# Supplementary Note: Side-Chain Preferences at a Helix-Turn-Helix Surface

## The target and its site

The target is a Cro/C1-type helix-turn-helix protein from Acetobacteroides, possibly one domain of a longer chain. Proteins of this family typically bind DNA. The binder is a 91-residue helical miniprotein. Every structure and every binding effect described here is computed; none has been measured in an experiment.

Target sequence: MLRYNIERMILMRGHTDPKSYLKRMGYTRYVISHLLAKPRHLDITYLERFCHELRCTPNELMEWIPSESEPIEDNHPLTKLRRNGLSTPVYSALLSVPAEKLDEAVAYLQQLGEKE

Starting binder sequence: SEKRRLQRLLADVQPRLRAAAGLPAPERARVLRRLQERLFNFHQKASRPAQPIVGRALDFIQDLLGEPNGYPLGEVDREFAALNAMTARLQ

Predicted complex (target, then binder):
Amino acid sequence: MLRYNIERMILMRGHTDPKSYLKRMGYTRYVISHLLAKPRHLDITYLERFCHELRCTPNELMEWIPSESEPIEDNHPLTKLRRNGLSTPVYSALLSVPAEKLDEAVAYLQQLGEKE
Amino acid sequence: SEKRRLQRLLADVQPRLRAAAGLPAPERARVLRRLQERLFNFHQKASRPAQPIVGRALDFIQDLLGEPNGYPLGEVDREFAALNAMTARLQ
């Protein structure tokens, strides 16, 4: 099945607590709970706002969960939306960098963010 | 206008919450969840200034769902007075 996983993208952008992130963005308890529950329904207006705020595409906010009752072939295009495991690579990666190399790591990230 | 649409939505939700207070718990829960669905649909399309008002209404109904024996109508009326005052201040 297809579903939205906004939490994954929040974590990938380096936020360590998705609930706190959504609170800072002005969302309230009920709404936060629904957004983090990996919903299968999300209004296109919400989708666009999250793409803007998290600097991503709709594909990056979605994931496909394989079902044994509805198998697909291994080369099906939906397999591109199968996400692997943990989604905190930015923060965890930075914590693994020796403190004396942090300026170098930031310089590499800034270079990657440039359109060259 | 969004302000007027929200005023109408709140004016429709309040009496339905009041009427639901007297229903048996399973029926009351179904009514309250349908009202949350309508409010959430509005929230998803709403402007950033309107979203906190709708979010507060959603949270309030969630709290009412936690009341096993129903809820007092005065509590509903006080909350919607606050929501209406916030809505009146939208531009």

The site combines an aromatic and greasy surface (target Tyr27, Tyr30, Val31, His34 and Tyr46) with charged residues: Arg29, Arg49, Asp43 and Glu53. Binder helices 2 and 3 cover it. In the starting model, binder Phe40 and His43 lie against the aromatic surface, Lys45 pairs with target Asp43, and binder Asp63 pairs with target Arg29.

Each step applies one or two mutations to the baseline, the best design so far. They are carried forward only if the result is predicted to improve on it.

## Helix 2 over the tyrosines

The first step pairs glutamine 44 to tyrosine with glycine 55 to asparagine. Gln44, on helix 2, hydrogen-bonds to the backbone of target Asp43 and rests against Asp43 and Tyr46; Gly55, on helix 3, only grazes Thr28. By the model, the double mutant is far less likely to bind, and the baseline stands. The prediction no longer settles on a docked arrangement, so no new contacts can be read. Losing glutamine's amide may contribute, though the pair is not separated.

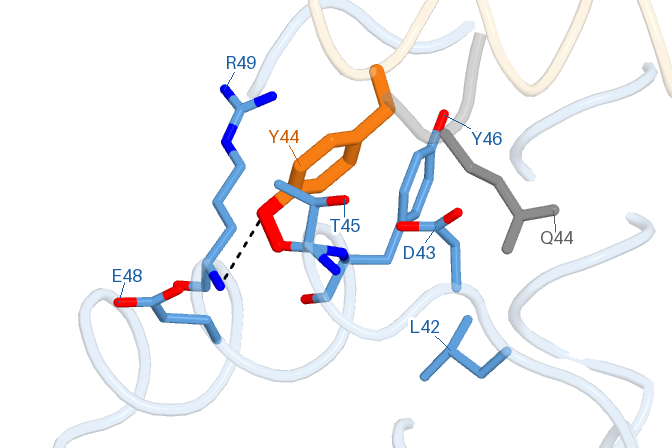
Glutamine 44 to tyrosine near target Leu42, Asp43, Thr45, Tyr46, Glu48 and Arg49, with the old side chain gray, the new one orange and target residues blue. These views use one predicted model apiece and draw its polar contacts as dashes; the description keeps to bonds found in a majority of the models.

Next come glutamine 36 to glutamate and phenylalanine 40 to lysine, both on helix 2. Gln36 touches target Tyr30, while Phe40 lies against Tyr30, Val31, His34 and Tyr46. Together they are predicted to be severely harmful, and neither is kept. Again the docked position is lost. A likely factor is the charged lysine replacing an aromatic ring on a largely nonpolar patch.

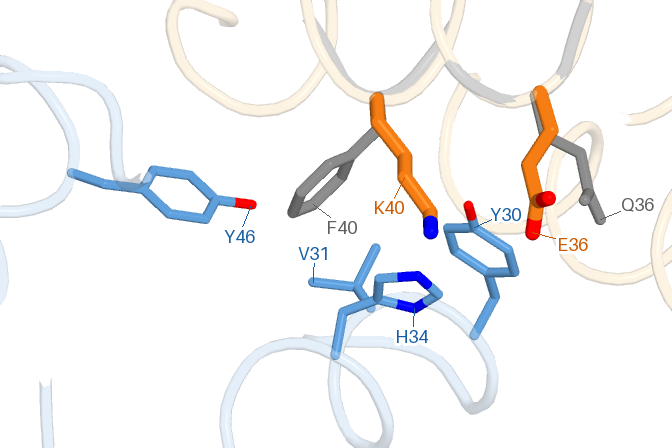
Phenylalanine 40 to lysine and glutamine 36 to glutamate, laid onto the earlier design's pose, with target Tyr30, Val31, His34 and Tyr46.

## Helix 3 beside Arg29

This step changes glutamine 51 to glutamate and aspartate 63 to tyrosine. Gln51 lightly meets target Tyr27, Tyr46 and Arg49; Asp63 forms a salt bridge with Arg29. The variant is less likely to bind, by the model, so the baseline is unchanged. Glu51 gains a salt bridge with Arg49, but Tyr63 finds no steady partner, and binder Asp59 loses its backbone hydrogen bond to Arg29. The missing charge pair at Arg29 may outweigh the new one.

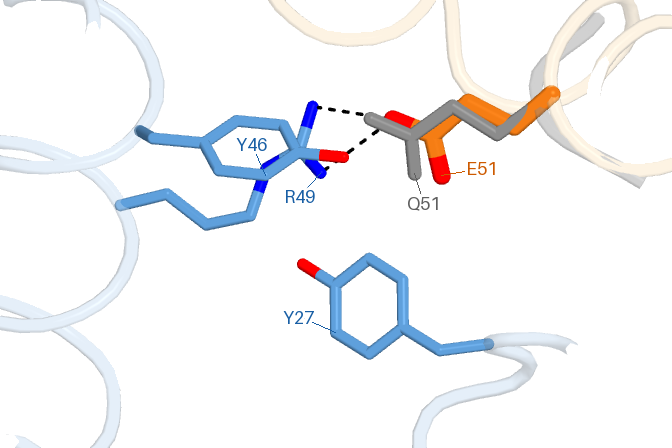
Glutamine 51 to glutamate beside target Tyr27, Tyr46 and Arg49.

Leucine 58 to arginine is then combined with aspartate 59 to asparagine. Leu58 rests on target Tyr30. Asp59 lies against Arg29, hydrogen-bonds to it through its own backbone, and bonds to the backbone of Tyr30. The pair is predicted to be strongly harmful and is dropped. No reliable docked model remains. One plausible cause is charge: the mutations add a positive group and remove a negative one close to target Arg29.

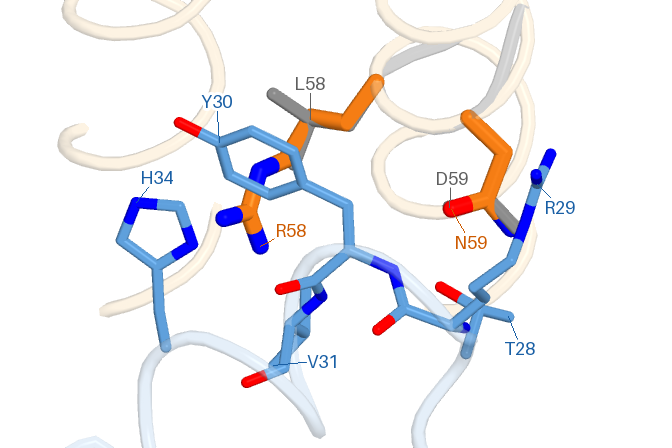
Aspartate 59 to asparagine and leucine 58 to arginine, laid onto the earlier design's pose, with target Thr28, Arg29, Tyr30, Val31 and His34.

## The end of helix 2, the loop and the start of helix 3

Two neighbors on helix 2 now become greasy: glutamine 44 to leucine and lysine 45 to leucine. Gln44 has the Asp43 and Tyr46 contacts described above, and Lys45 forms a salt bridge with Asp43. The model makes this variant far less likely to bind, and the baseline holds. Its placement on the target is uncertain. Leucine can supply neither glutamine's hydrogen bond nor lysine's charge, which probably matters beside an aspartate.

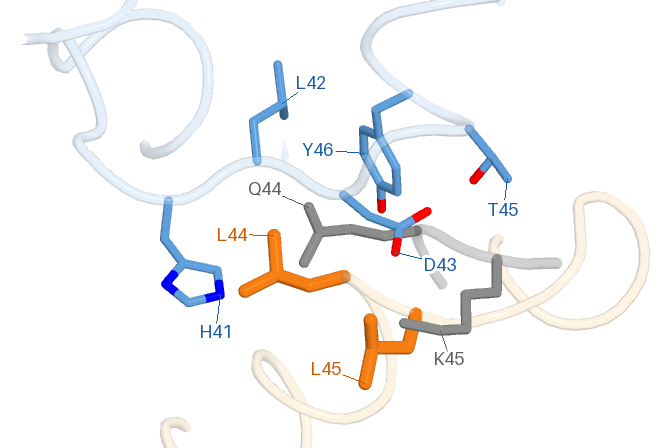
Glutamine 44 to leucine and lysine 45 to leucine near target His41, Leu42, Asp43, Thr45 and Tyr46.

Alanine 46 to valine, in the loop, is joined by aspartate 63 to glutamate on helix 3. Ala46 just reaches target Arg49; Asp63 holds its salt bridge with Arg29. The outcome is predicted to be harmful, and both mutations are discarded. Val46 has no steady contact, Glu63 makes only a slight one with Arg29, and Asp59's backbone bond to Arg29 disappears. Glutamate keeps the charge, so its extra length may be what suits this spot poorly.

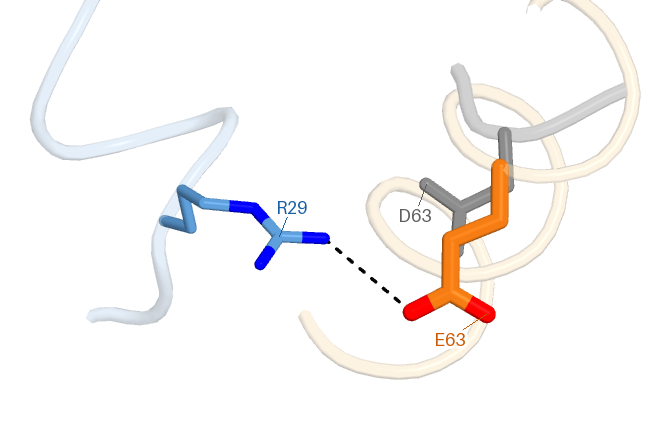
Aspartate 63 to glutamate beside target Arg29.

A single mutation follows, arginine 48 to tryptophan, at the start of helix 3. Arg48 hydrogen-bonds to the backbone of target Met25. Tryptophan here is less likely to bind, by the model, and arginine stays. The new ring meets Met25 and Gly26 only lightly, which may not repay the lost hydrogen bond.

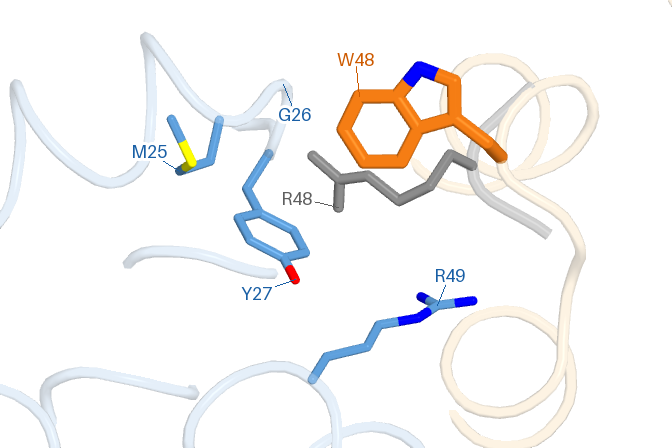
Arginine 48 to tryptophan near target Met25, Gly26, Tyr27 and Arg49.

## Both helices and the contacts between them

Aspartate 59 to asparagine returns, this time with glutamine 62 to glutamate. Asp59 serves Arg29 and Tyr30 as before, and Gln62, also on helix 3, just touches Tyr30. A large predicted harm results, leaving the baseline as it was. The docked arrangement is lost once more. Removing Asp59's charge near Arg29 is a reasonable suspect, but this pair does not isolate it.

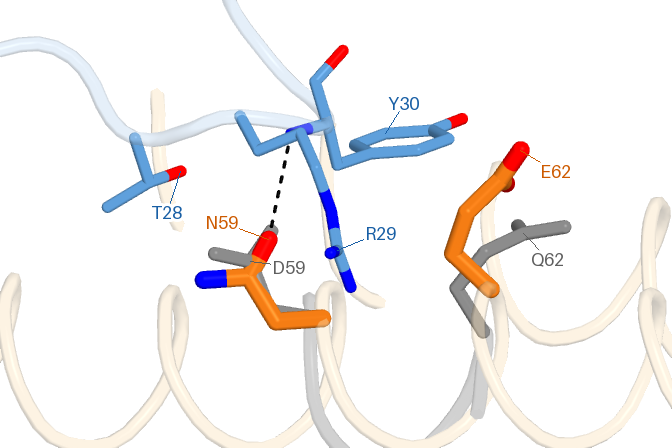
Aspartate 59 to asparagine and glutamine 62 to glutamate near target Thr28, Arg29 and Tyr30.

Glutamine 44 to threonine and glutamine 51 to lysine come next. The first replaces the hydrogen bond to Asp43's backbone and the contact with Tyr46; the second replaces light contacts with Tyr27, Tyr46 and Arg49. By the model, binding becomes far less likely, and neither mutation is retained. There is no dependable pose to inspect. Threonine is shorter than glutamine, and Lys51 would put positive charge near target Arg49; either could contribute.

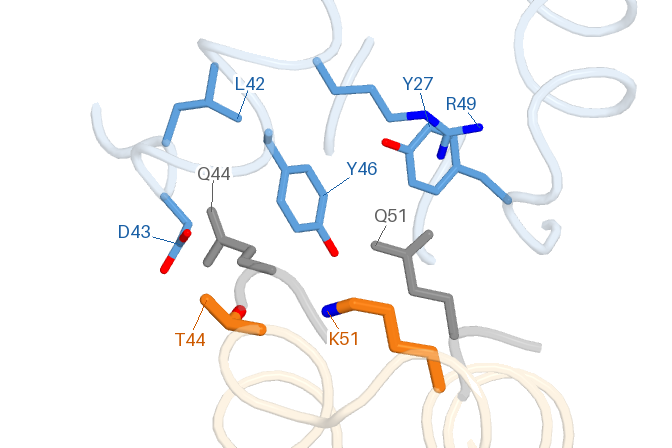
Glutamine 44 to threonine and glutamine 51 to lysine near target Tyr27, Leu42, Asp43, Tyr46 and Arg49.

Now alanine 46 becomes proline and glycine 55 becomes methionine. The old residues make only slight contacts, with Arg49 and Thr28 respectively. The combination is predicted to be harmful and is not adopted. Pro46 does rest on Arg49, Met55 reaches Tyr27 and Val31, and Asp59 gains a hydrogen bond to Thr28. Yet His43 loses Tyr27, Gln44 loses its packing on Tyr46, and Lys45 loses its packing on Asp43. The added bulk may disturb helix 2's fit.

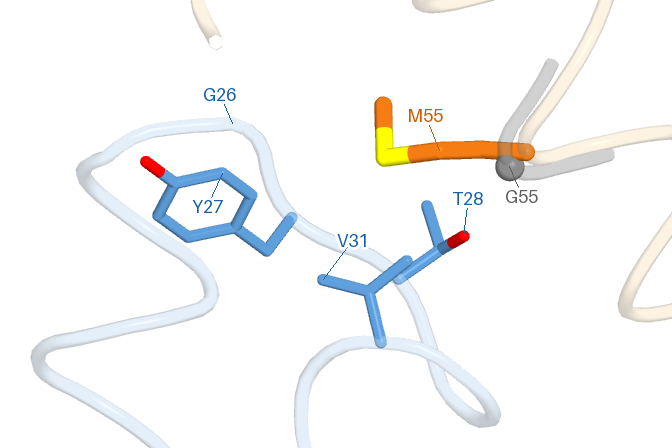
Glycine 55 to methionine beside target Gly26, Tyr27, Thr28 and Val31.

Alanine 25 to proline, on helix 2, and serine 47 to threonine, in the loop, alter two residues without steady target contacts. The pair is predicted to be harmless, with no real change either way, so the baseline is kept. The new residues also lack steady contacts, consistent with a neutral result.

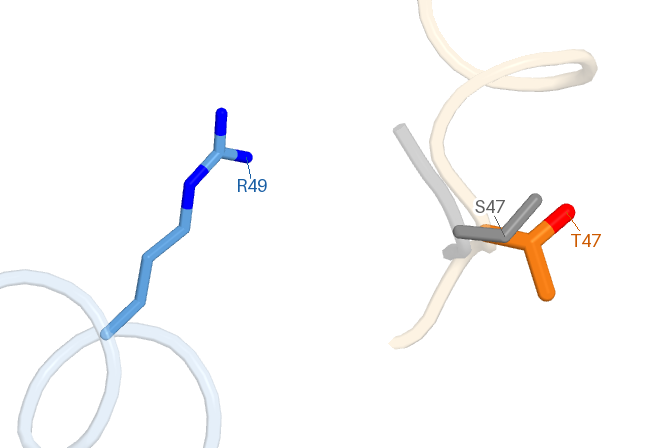
Serine 47 to threonine, with target Arg49 drawn.

Arginine 48 to tyrosine is tried with glutamine 51 to methionine. Arg48 bonds to Met25's backbone, and Gln51 lightly touches Tyr27, Tyr46 and Arg49. The model sees essentially no difference, and the baseline remains. Tyr48 only skims Arg49 and Glu53, while Met51 settles against Tyr27. That nonpolar contact may offset the lost hydrogen bond.

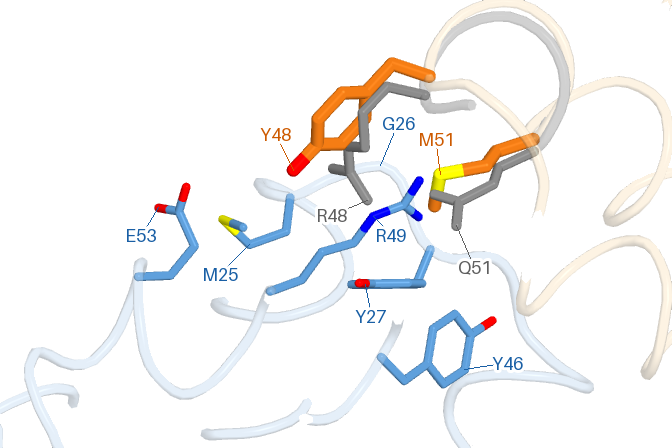
Arginine 48 to tyrosine and glutamine 51 to methionine near target Met25, Gly26, Tyr27, Tyr46, Arg49 and Glu53.

Glycine 55 to alanine is tested alone, at the spot where glycine grazes Thr28. It is predicted to be harmful, and glycine stays. Ala55 rests more fully on Thr28, but Phe40 loses Tyr46, His43 loses Tyr27, and Arg48 loses its bond to Met25's backbone. Even this small side chain may be too large for the close approach here.

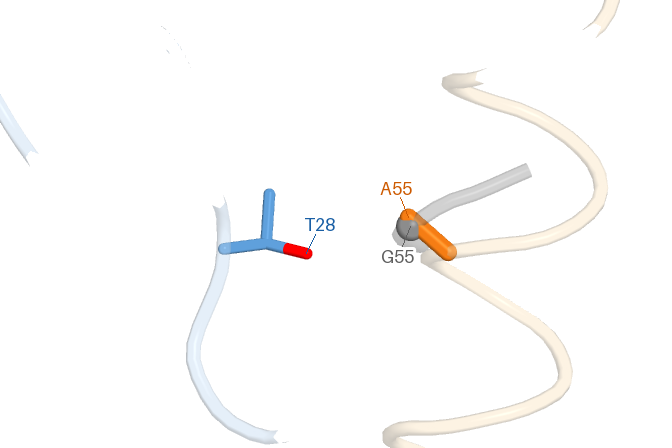
Glycine 55 to alanine beside target Thr28.

## The aromatic face of helix 3

Glutamine 62 to tryptophan, another single mutation, replaces a side chain that just touches Tyr30. It is predicted to be helpful and joins the baseline. Trp62 spreads over target Arg29, Tyr30 and Ser33, although Asp59's backbone bond to Arg29 is lost. The broad aromatic surface likely more than compensates.

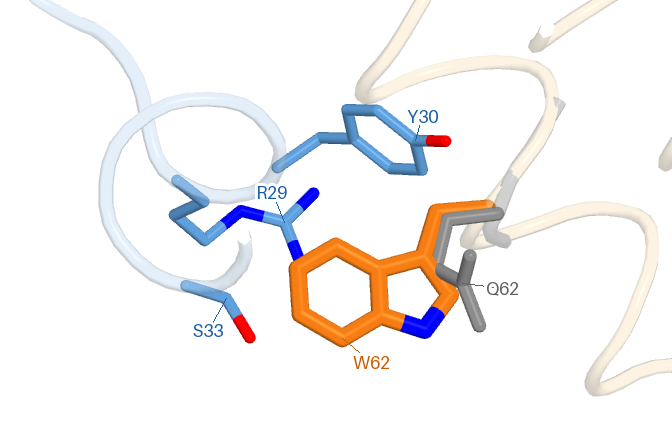
Glutamine 62 to tryptophan against target Arg29, Tyr30 and Ser33.

On that baseline, lysine 45 to arginine joins glutamine 51 to phenylalanine. Lys45 pairs with Asp43; Gln51 makes light contacts with Tyr27, Tyr46 and Arg49. The double mutant is more likely to bind, by the model, and both changes are carried forward. Arg45 preserves the salt bridge, while Phe51 rests on Tyr27 and Arg49. The added aromatic contact is a plausible source of the gain, though the two were not tested apart.

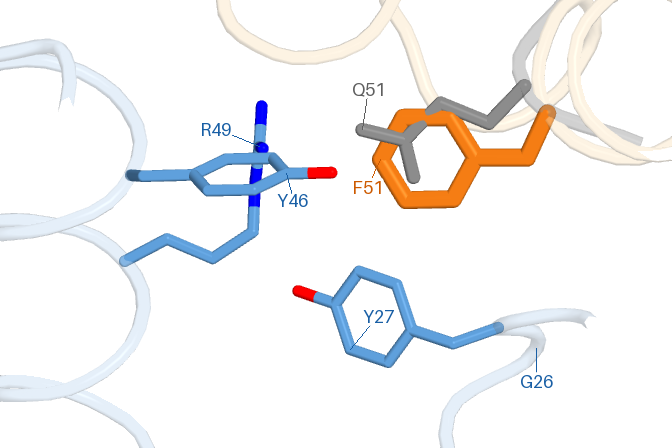
Glutamine 51 to phenylalanine near target Gly26, Tyr27, Tyr46 and Arg49.

Glutamine 36 to methionine is paired with glutamate 75 to glutamine on helix 4. Gln36 touches Tyr30; Glu75 has no steady target contact. Predicted binding is practically level, so neither is adopted. Met36 still meets Tyr30, but Phe40 loses its contact there, and Gln75 remains uninvolved. Those shifts may cancel out.

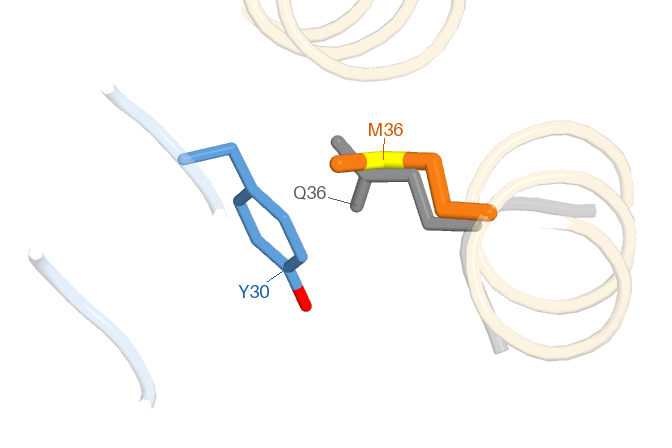
Glutamine 36 to methionine beside target Tyr30.

The following step reverses two residues, phenylalanine 51 to glutamine and tryptophan 62 to glutamine. Phe51 covers Tyr27 and Arg49; Trp62 covers Arg29, Tyr30 and Ser33. Together the reversals are predicted to be harmful, so both aromatics stay. Gln51 hydrogen-bonds to Arg49 and Asp59 regains its backbone bond to Arg29, but Gln62 only brushes Tyr30. The polar gains apparently do not replace the lost aromatic surface.

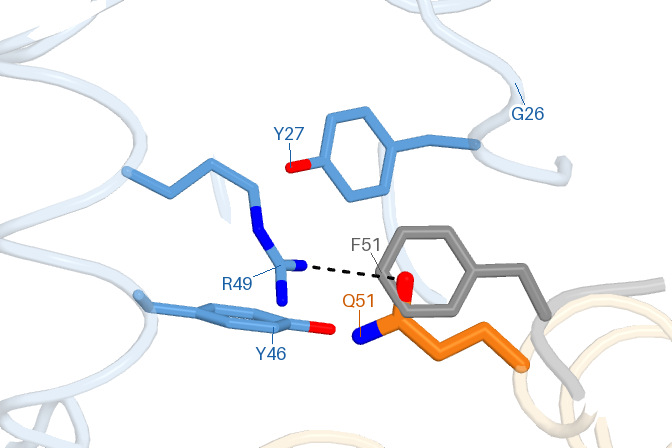
Phenylalanine 51 to glutamine near target Gly26, Tyr27, Tyr46 and Arg49.

## The center of helix 2

Phenylalanine 40 to tryptophan accompanies alanine 46 to serine. Phe40 lies against Tyr30, Val31, His34 and Tyr46, and Ala46 now hydrogen-bonds to Arg49 through its backbone. The pair is predicted to be helpful and enters the baseline. Trp40 gives up Tyr30 but adds Leu35 and Leu42, while Ser46 keeps the same backbone bond. The larger ring's wider nonpolar contact is the likelier explanation, though not an isolated one.

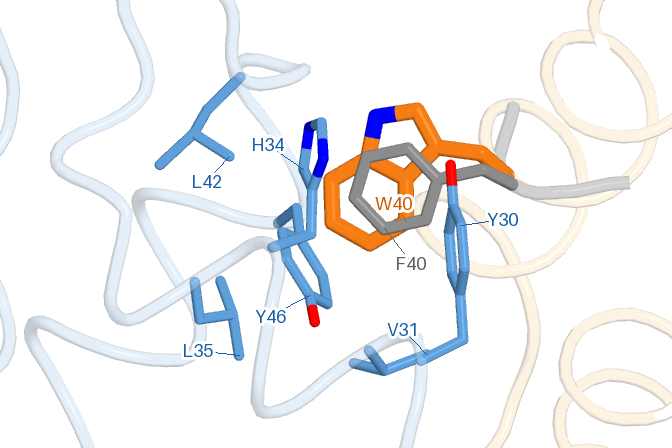
Phenylalanine 40 to tryptophan among target Tyr30, Val31, His34, Leu35, Leu42 and Tyr46.

## The complete interface

The last baseline is the best design overall, predicted to be far more likely to bind than the start. It carries Trp40, Arg45, Ser46, Phe51 and Trp62, and its modelled interface is confident.

Final binder sequence: SEKRRLQRLLADVQPRLRAAAGLPAPERARVLRRLQERLWNFHQRSSRPAFPIVGRALDFIWDLLGEPNGYPLGEVDREFAALNAMTARLQ

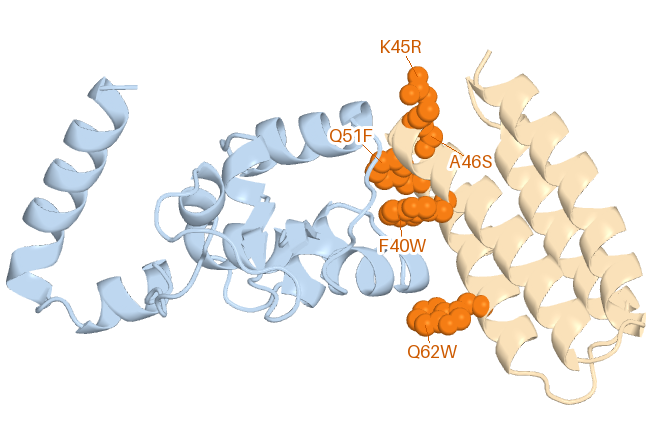
The whole final complex, with the target pale blue, the binder pale orange and the side chains that differ from the start shown as orange spheres.

## What this target wants from a binder

The predictions favor broad aromatic side chains at three binder positions: 40, over Val31, His34, Leu35, Leu42 and Tyr46; 51, on Tyr27; and 62, over Arg29, Tyr30 and Ser33. Only tryptophan 62 is supported by a single-mutation gain. Methionine 51 appears tolerable alongside tyrosine 48.

Around that surface, polar matches seem important. Position 45 favors a positive charge facing Asp43, and 44 favors glutamine; tyrosine, leucine and threonine there all occur in strongly harmful pairs. Positions 59 and 63 favor aspartate near Arg29, since asparagine 59 and both replacements of Asp63 appear only in harmful pairs. Leu58 suits Tyr30, though its one replacement was also paired. At 48, arginine is the safer choice: tryptophan alone is harmful, while tyrosine was harmless beside methionine 51.

Position 55 should stay glycine, as even alanine alone is predicted to hurt. It is also best to avoid lysine at 40, and to be wary of valine or proline at 46, where the evidence comes only from pairs.